Design review of a minibinder against UniProt Q56419

Target sequence: MEGRTLEEVQEEVFKRHGVLVPKKELEDLAKALEEAGLLLTEKVEARLKEEEEKLKRERPMRLAGLSYPEGEREARAFLEAFRASYPGEGEEARVLLMPHLEPSRVPEVYGAALAALEKTPPPERIYLVGVAHRPLKEKAAALPVPFQTPFGPALPDLPALQALDALLPFELFNTPLAFREEHSLELPLFFLKGRFPEARVLPLLVARRSPELGEALKVVLRDFPGLLVLAVDLSHVGPRFGDTPLTRTLAEEARRRDLGFLERLAEGEPEAALAFLGANPTRIDGVEVVASLLPLLRERKGKVLAHRLDLEAPTLSAVGAGTLVL

Starting binder, 104 residues in four helices: SMEEKIRELAEKLAKLAQELAELAAQGEDPEELEKELEEFVRVVLELYELTKEMNNPEAEYWLEMTIELVWEFLDAFRKGNVEDAVELLMYIAEAAEMLAEALS

Backbone model:
């Protein structure tokens, strides 16, 4: 394990991936840590404890003024602009797959989701399933509190959440801090709450595939019908994700892979969609969610409404986003 | 084996992430912090090159999370957000521990 120096590893990584961490940055980082000193860790821990206590009561907006407008009037205009960016018609969804990527990067993909919601009868509740971007103690988690939005609070469906918790072999309400900055819930919720202001929400995160979650949700949805939303991104390619710099060929392959995955889901064949990905080293963000929710996706046919592979020029990387109704 | 190499790197990364937070808290010599950061980055880059060598879905999940957290960590420092960077070291340590456990 001690065969290569930092300089040797850095040189090889730069040649293969175009990634560099300059030594000057390490010097600056060391000085910043030293100058911050003893109280920094205690200050961070105290802040996290305080925020965890707040999250037991409500989840505040973190992205207002950054990813979407803070004011309600501006937020409604924002929704309409996104709808307009997708000129097509939607279809009714019992299950909606939509992205959680920054909305301004893929406006027509979010617009397609809004088009689907226009065709969808207002649900009593929304099962919003995102992807955990922080460690969870368990394979999945929920936070049973109001999520603030510019359209007012999205209220939790406590009876449905409690029924779900009772069916799982682990405690569902296990990692409140993982929700603090979780954009995979906040960004889709903005669009969902704007269209369905009366719907209650089950805010769920998946970290690792949990067949137990899918079986439990199948039972809960029978007693507590609602809209199931998979808030997932697709292909992750390029150096930001441990891959070589993006080329036109790699981008075309990623696009084909995303569409092949979505088309198989649209045929009601989620196992085939997963098998299509095979041992591909490129990650699709939605794999853990789809693999957890197989019982809810089988034999549901539908349509791919939109797709974009969003190019990140500074990182020579890309992230795929799609809208699928089932 | 490749999985054993990844497991050993993950264990080392988890310890380095925790040690970096502790050394900063103790006001250690800047030269020692720099050496720890160099080793941290070396280990991250070794793991980064091995991202495609995995055929264990749970380990692949934790490796991807670790890499993403490291990029967030570097970005936080580049923007002067030192508190966020320390918080991210705590998450990196946890993710790296989970990666090592997945390969045990």
């Amino acid at each position: 394990m001690e065969g290569r120096t930092l300089e040797e590893v850095q040189e090889e990584v730069f040649k293969r991936h175009g990634v560099l961490v300059p030594k000057k940055e390490l010097e600056d980082l060391a000085k910043a840590l030293e100058e911050a000193g003893l109280l920094l860790t205690e200050k961070v821990e105290a802040r996290l404890k305080e925020e965890e206590e707040k999250l037991k009561r409500e989840r505040p907006m973190r992205l207002a003024g950054l990813s979407y407008p803070e004011g309600e009037r501006e937020a409604r205009a924002f929704l309409e602009a996104f709808r307009a960016s997708y000129p097509g018609e939607g279809e009714e969804a019992r299950v909606l797959l939509m992205p959680h990527l920054e909305p301004s990067r893929v406006p027509e993909v979010y617009g397609a989701a809004l088009a689907a919601l226009e065709k969808t009868p207002p649900p009593e509740r929304i099962y919003l399933v995102g992807v955990a971007h922080r460690p969870l103690k368990e394979k999945a988690a929920a936070l049973p509190v109001p999520f603030q939005t510019p359209f007012g609070p999205a209220l939790p469906d406590l009876p449905a959440l409690q029924a779900l918790d009772a069916l799982l072999p682990f405690e569902l309400f296990n990692t409140p801090l993982a929700f603090r900055e979780e954009h995979s819930l906040e960004l889709p919720l903005f669009f969902l709450k704007g269209r369905f202001p009366e719907a209650r929400v089950l805010p769920l995160l998946v970290a690792r595939r949990s067949p137990e979650l899918g079986e439990a949700l199948k039972v809960v949805l029978r007693d507590f019908p609602g809209l199931l939303v998979l808030a997932v991104d697709l292909s992750h390619v390029g150096p930001r994700f441990g891959d070589t710099p993006l080329t036109r060929t790699l981008a075309e392959e990623a696009r084909r892979r995303d569409l092949g995955f979505l088309e198989r889901l649209a045929e009601g064949e989620p196992e085939a969609a997963l098998a299509f990905l095979g041992a591909n080293p490129t990650r699709i963000d939605g794999v853990e969610v789809v693999a957890s929710l197989l019982p809810l996706l089988r034999e549901r046919k539908g349509k791919v409404l939109a797709h974009r592979l969003d190019l990140e020029a500074p990182t020579l990387s890309a992230v795929g986003a799609g809208t699928l109704v089932l | 084996s490749m999985e054993e190499k990844i497991r050993e790197l993950a264990e080392k990364l988890a310890k380095l992430a925790q040690e970096l937070a502790e050394l900063a808290a103790q006001g250690e010599d800047p030269e020692e912090l720099e050496k720890e950061l160099e080793e941290f980055v070396r280990v991250v880059l070794e793991l980064y090159e091995l991202t495609k060598e995995m055929n264990n879905p749970e380990a692949e999940y934790w490796l991807e999370m670790t890499i993403e957290l490291v990029w967030e960590f570097l970005d936080a420092f580049r923007k002067g957000n030192v508190e966020d960077a320390v918080e991210l070291l705590m998450y990196i340590a946890e993710a790296a521990e989970m990666l090592a456990e997945a390969l045990s």

The site combined two parts of the target. Its N-terminal helices offered hydrophobic side chains, including Leu6, Val13, Leu29 and Val44, bordered by charged ones. Loops around target residues Pro135, Arg208 and Phe241 offered rings, arginines and backbone groups. All structures were computed, and each effect described comes from a model's assessment of the interface, with nothing measured.

1. V41I/E64Q changed binder Val41, which lay against target Leu6, Val21 and Leu26, and binder Glu64, which formed a salt bridge with target Arg283. There was reason to expect binding neither stronger nor weaker, so the starting binder remained the parent sequence. Ile41 met target His17 and Val21, while Gln64 only grazed Arg283. The salt bridge may have mattered little, or the replacements may have offset each other.

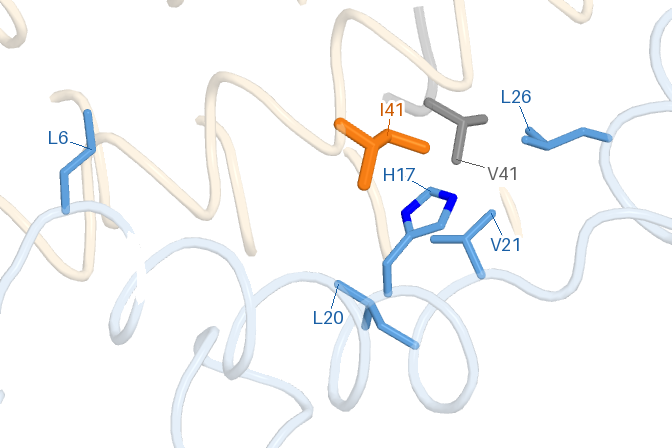
V41I, with the old side chain in gray, the new one in orange, and target Leu6, His17, Val21 and Leu26 in blue. These views use one predicted model apiece and draw its polar contacts as dashes; the discussion ignores those that don't recur across predictions.

2. V41I/N55D paired the same replacement of Val41 with one at binder Asn55, a loop residue without steady target contact. The predicted effect on binding, judged against the parent sequence, was neutral, and neither was kept. Ile41 retained target Leu6, Val21 and Leu26, and Asp55 stayed unengaged. This hydrophobic patch apparently accepted an extra methyl group without rewarding it.

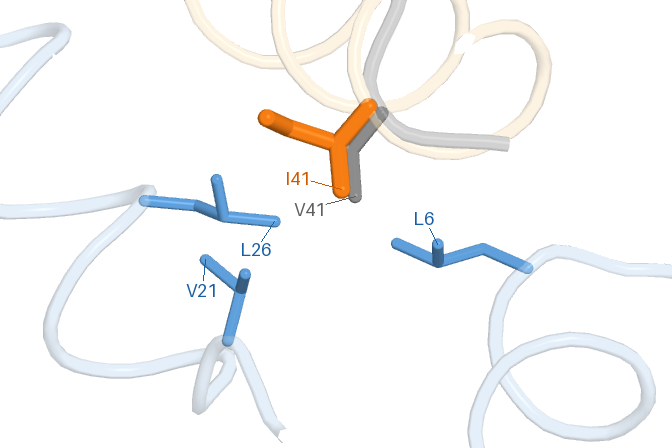
V41I beside target Leu6, Val21 and Leu26.

3. L37F/E38Q/M65E replaced binder Leu37, which touched target Leu29, Ala30 and Leu33; binder Glu38, which touched target Leu6 and paired with Lys23; and binder Met65, which rested on target His133 through Pro135. Our model estimated that the set greatly diminished binding, and it was discarded. The binder could not be placed reliably, leaving its new contacts unknown. Crowding by phenylalanine, a lost salt bridge and burial of a carboxylate were all plausible causes, but none was isolated.

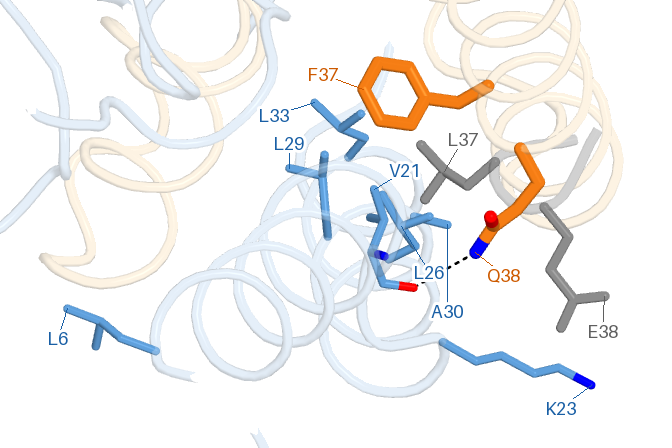
L37F and E38Q among target Leu6, Lys23, Leu29, Ala30 and Leu33.

4. E28V altered a binder loop residue that only brushed target Glu34. There was reason to expect weaker binding, and the parent sequence stood. Val28 was equally peripheral, but binder Leu33 and Leu37 lost contact with target Glu34 and Leu29, respectively. A beta-branched side chain may have suited the loop poorly and shifted the following helix.

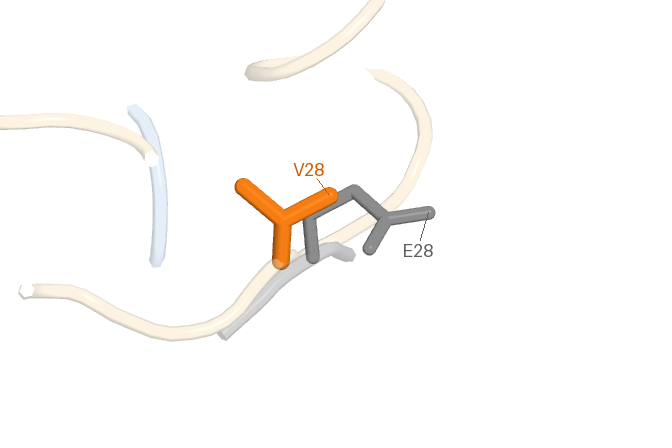
E28V, with no target residue near enough to be drawn.

5. T51D/L74M/M98R changed binder Thr51, hydrogen-bonded to the backbone of target Gly242; binder Leu74, marginally touching target Val21; and binder Met98, which had no steady partner. The predicted effect on binding was an improvement, and this design became the parent sequence. Arg98 hydrogen-bonded to the backbone of target Leu136, despite the like charge of target Arg208 nearby. Asp51 lost its target contact, Met74 stayed marginal, and binder Glu68 and Trp71 gained contacts with target Phe241 and Pro239, respectively. Arginine's long reach or closer seating on these loops may have helped, though no single replacement could be credited.

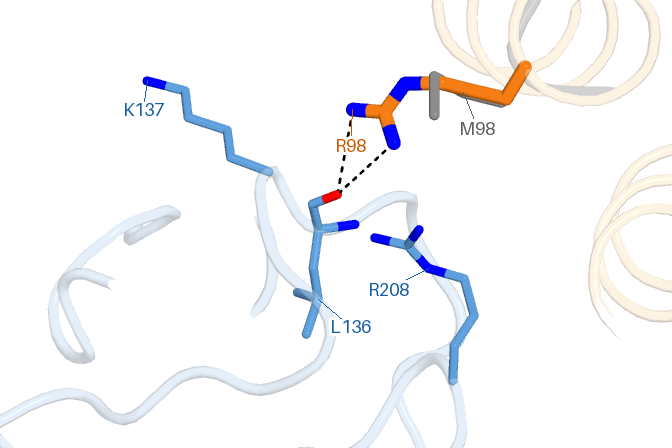
M98R with target Leu136, Lys137 and Arg208.

6. E34K reversed the charge of binder Glu34, which sat against target Ala30 and the similarly charged Glu27. Our model estimated that binding was essentially unchanged, and the replacement was dropped. Lys34 formed a salt bridge with target Glu27 but approached target Lys23, which lost its bridge to binder Glu38. One repulsion seemed to have been traded for another.

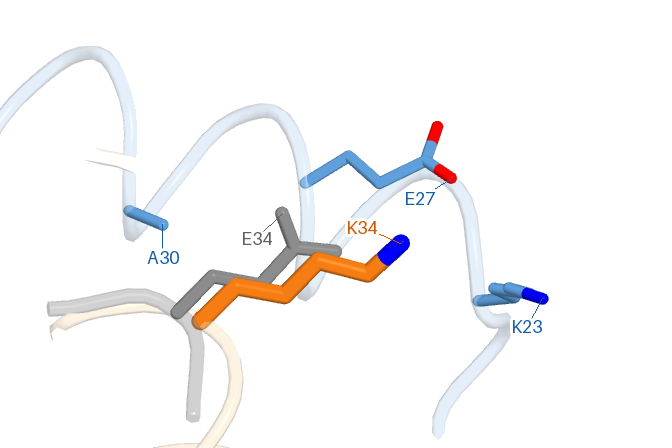
E34K near target Lys23, Glu27 and Ala30.

7. A25G/E31D shortened binder Ala25, in light contact with target Leu38, Leu39 and Thr41, and binder Glu31, which had no lasting contact. There was reason to expect about the same binding, so the parent sequence was retained. Gly25 made a backbone-to-backbone hydrogen bond with target Leu39, probably because losing the methyl group allowed a closer approach. Losses elsewhere, including binder Glu83's packing against target Leu40 and Lys43, may have cancelled any benefit.

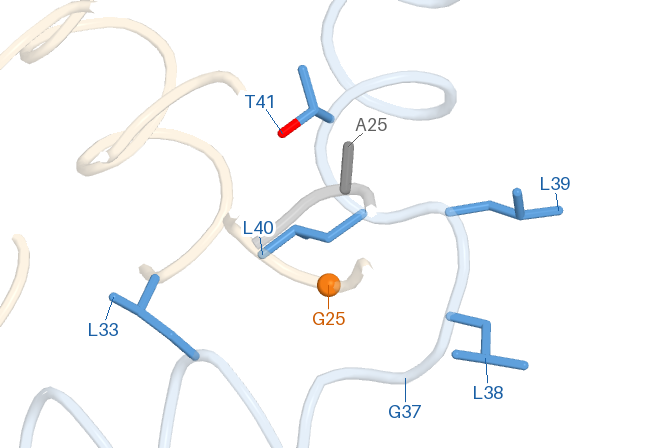
A25G alongside target Leu33 and Gly37 through Thr41.

8. A25G/E28S again trimmed Ala25, now together with binder Glu28 at the fringe of target Glu34. Judged against the parent sequence, predicted binding improved, and both replacements were carried forward. The Gly25 backbone hydrogen-bonded to target Leu39 and Thr41, while Ser28 had no steady contact. Since glycine had brought no net gain in design 7, and valine had also removed the charge at position 28, a small polar serine may have helped the loop settle around the new bonds. Serine was never tried alone.

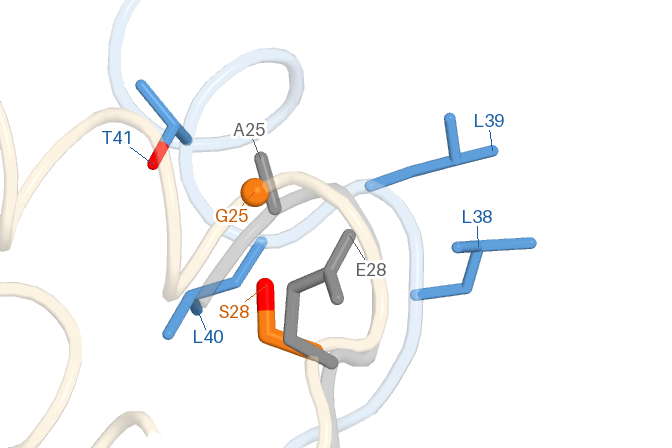
A25G and E28S with target Leu38 through Thr41.

9. R78K replaced binder Arg78, the salt-bridge partner of target Glu25. Our model estimated no real change in binding, and arginine stayed. Lys78 scarcely reached Glu25, suggesting that this bridge contributed little or that new contacts between the binder's first helix and target Met1 compensated.

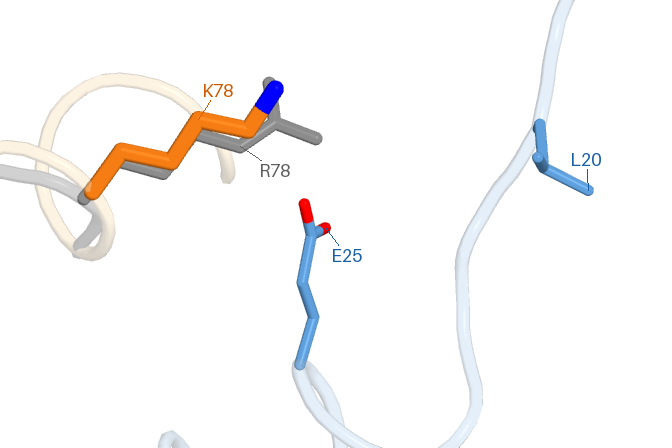
R78K near target Leu20 and Glu25.

10. E60D shortened binder Glu60, which hydrogen-bonded to target Thr282. There was reason to expect neither stronger nor weaker binding, and the replacement was not adopted. Asp60 only skimmed Thr282, but binder Glu53 gained hydrogen bonds to that residue and may have taken over the role.

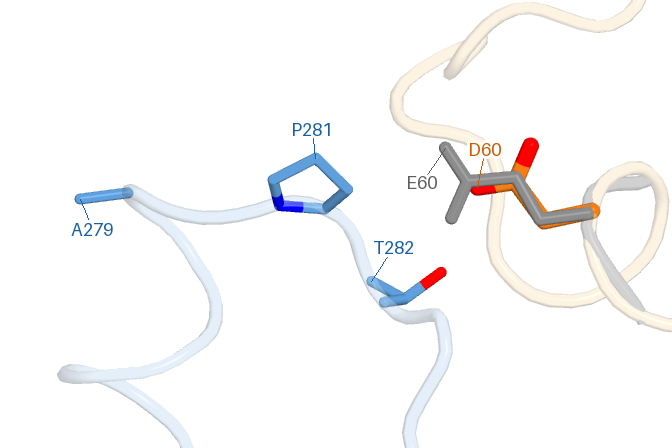
E60D beside target Ala279, Pro281 and Thr282.

11. E49D/E60D combined that replacement with one at binder Glu49, which paired with target Arg4, touched Val13 and lay near Glu12. The computed effect on binding was neutral, leaving the parent sequence in place. Asp49 kept those neighbors and added a salt bridge to target Arg16, while Asp60 disengaged. Ion pairs compete with water, which may explain why another bought nothing.

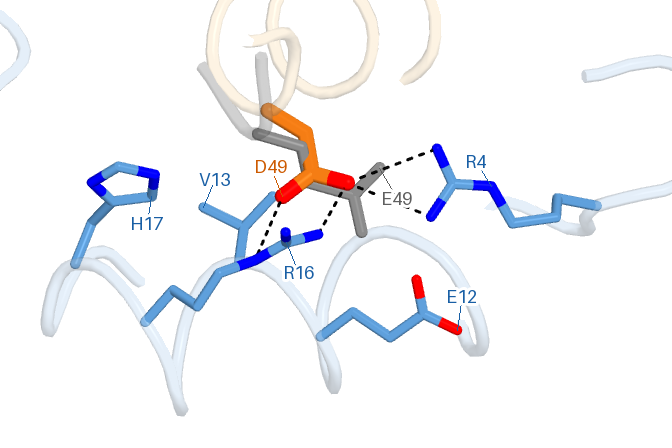
E49D among target Arg4, Glu12, Val13 and Arg16.

12. M54K put a charge at binder Met54, a loop residue with no regular target contact. Our model estimated that it slightly diminished binding, and it was set aside. Lys54 reached target Pro281, but binder Gly25 lost its bond to target Leu39, and binder Tyr48 lost its packing against target Pro239. The new contact may have come at the cost of seating elsewhere.

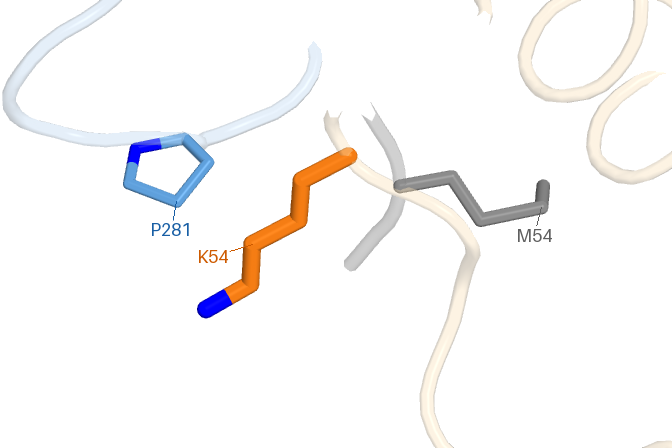
M54K next to target Pro281.

13. E64Q neutralized binder Glu64, which in this parent sequence only grazed target Thr282. There was reason to expect slightly stronger binding, and the replacement was kept. Gln64 lay against target Phe241, where a neutral amide was probably easier to bury than a carboxylate. It had shown no gain alongside V41I in design 1, where Glu64 had a salt bridge to lose, so the benefit appeared to depend on context.

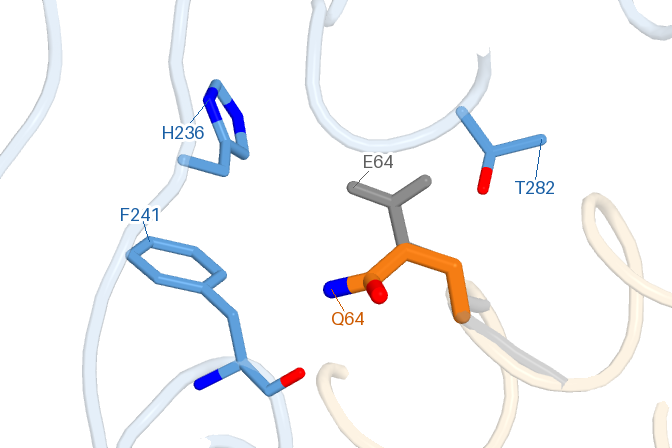
E64Q with target His236, Phe241 and Thr282.

14. K52Y/E58Q changed binder Lys52, loosely touching target His17 and Gly242, and binder Glu58, salt-bridged to target Arg208. The predicted effect on binding, judged against the parent sequence, was neutral, and neither was retained. Tyr52 hydrogen-bonded to target Gly242 and Asp243 and leaned on Arg283, whereas Gln58 nearly lost touch with Arg208. A gain and a loss may have balanced, but they were not examined separately.

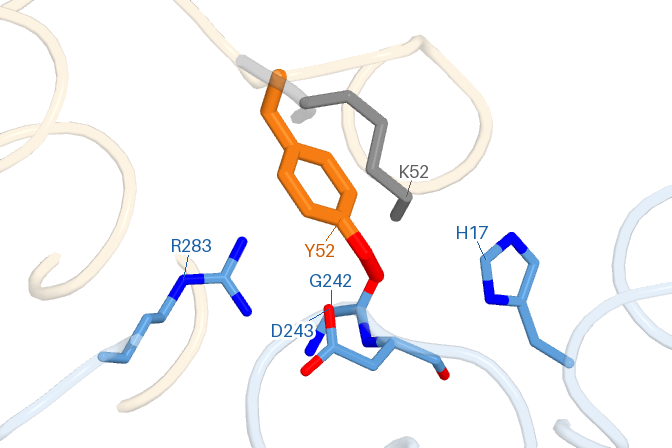
K52Y among target His17, Gly242, Asp243 and Arg283.

The best overall was design 13, which carried A25G/E28S/T51D/E64Q/L74M/M98R and was predicted to bind far better than the starting binder.

Final sequence: SMEEKIRELAEKLAKLAQELAELAGQGSDPEELEKELEEFVRVVLELYELDKEMNNPEAEYWLQMTIELVWEFMDAFRKGNVEDAVELLMYIAEAAERLAEALS

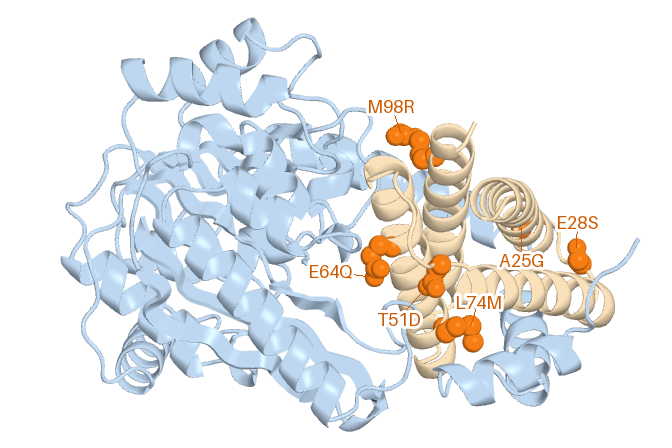
The final complex, with the target in pale blue, the binder in pale orange and side chains that differ from the start as orange spheres.

The predictions favored a hydrophobic binder face of Leu33, Leu37, Val41, Leu45, Tyr48, Phe73, Phe77 and Val86 against the target's N-terminal helices. Binder Tyr61, Trp62, Met65 and Tyr91 covered the target loops around Pro135 and Arg208, and binder Ile67 and Trp71 covered target Pro239 through Gly242. Binder Glu38, Glu58 and Glu72 paired with target Lys23, Arg208 and Arg134, respectively. Most of these positions were never varied, so their roles rested on modelled contacts.

Predicted gains came with binder glycine 25 and serine 28 together near the target's Leu39 loop, a neutral amide at 64 against target Phe241, and the set that included arginine 98 reaching the target backbone. The predictions disfavored valine at 28, the L37F/E38Q/M65E combination and, mildly, lysine at 54. Designs that added salt bridges at binder positions 34 or 49 offered no expected advantage.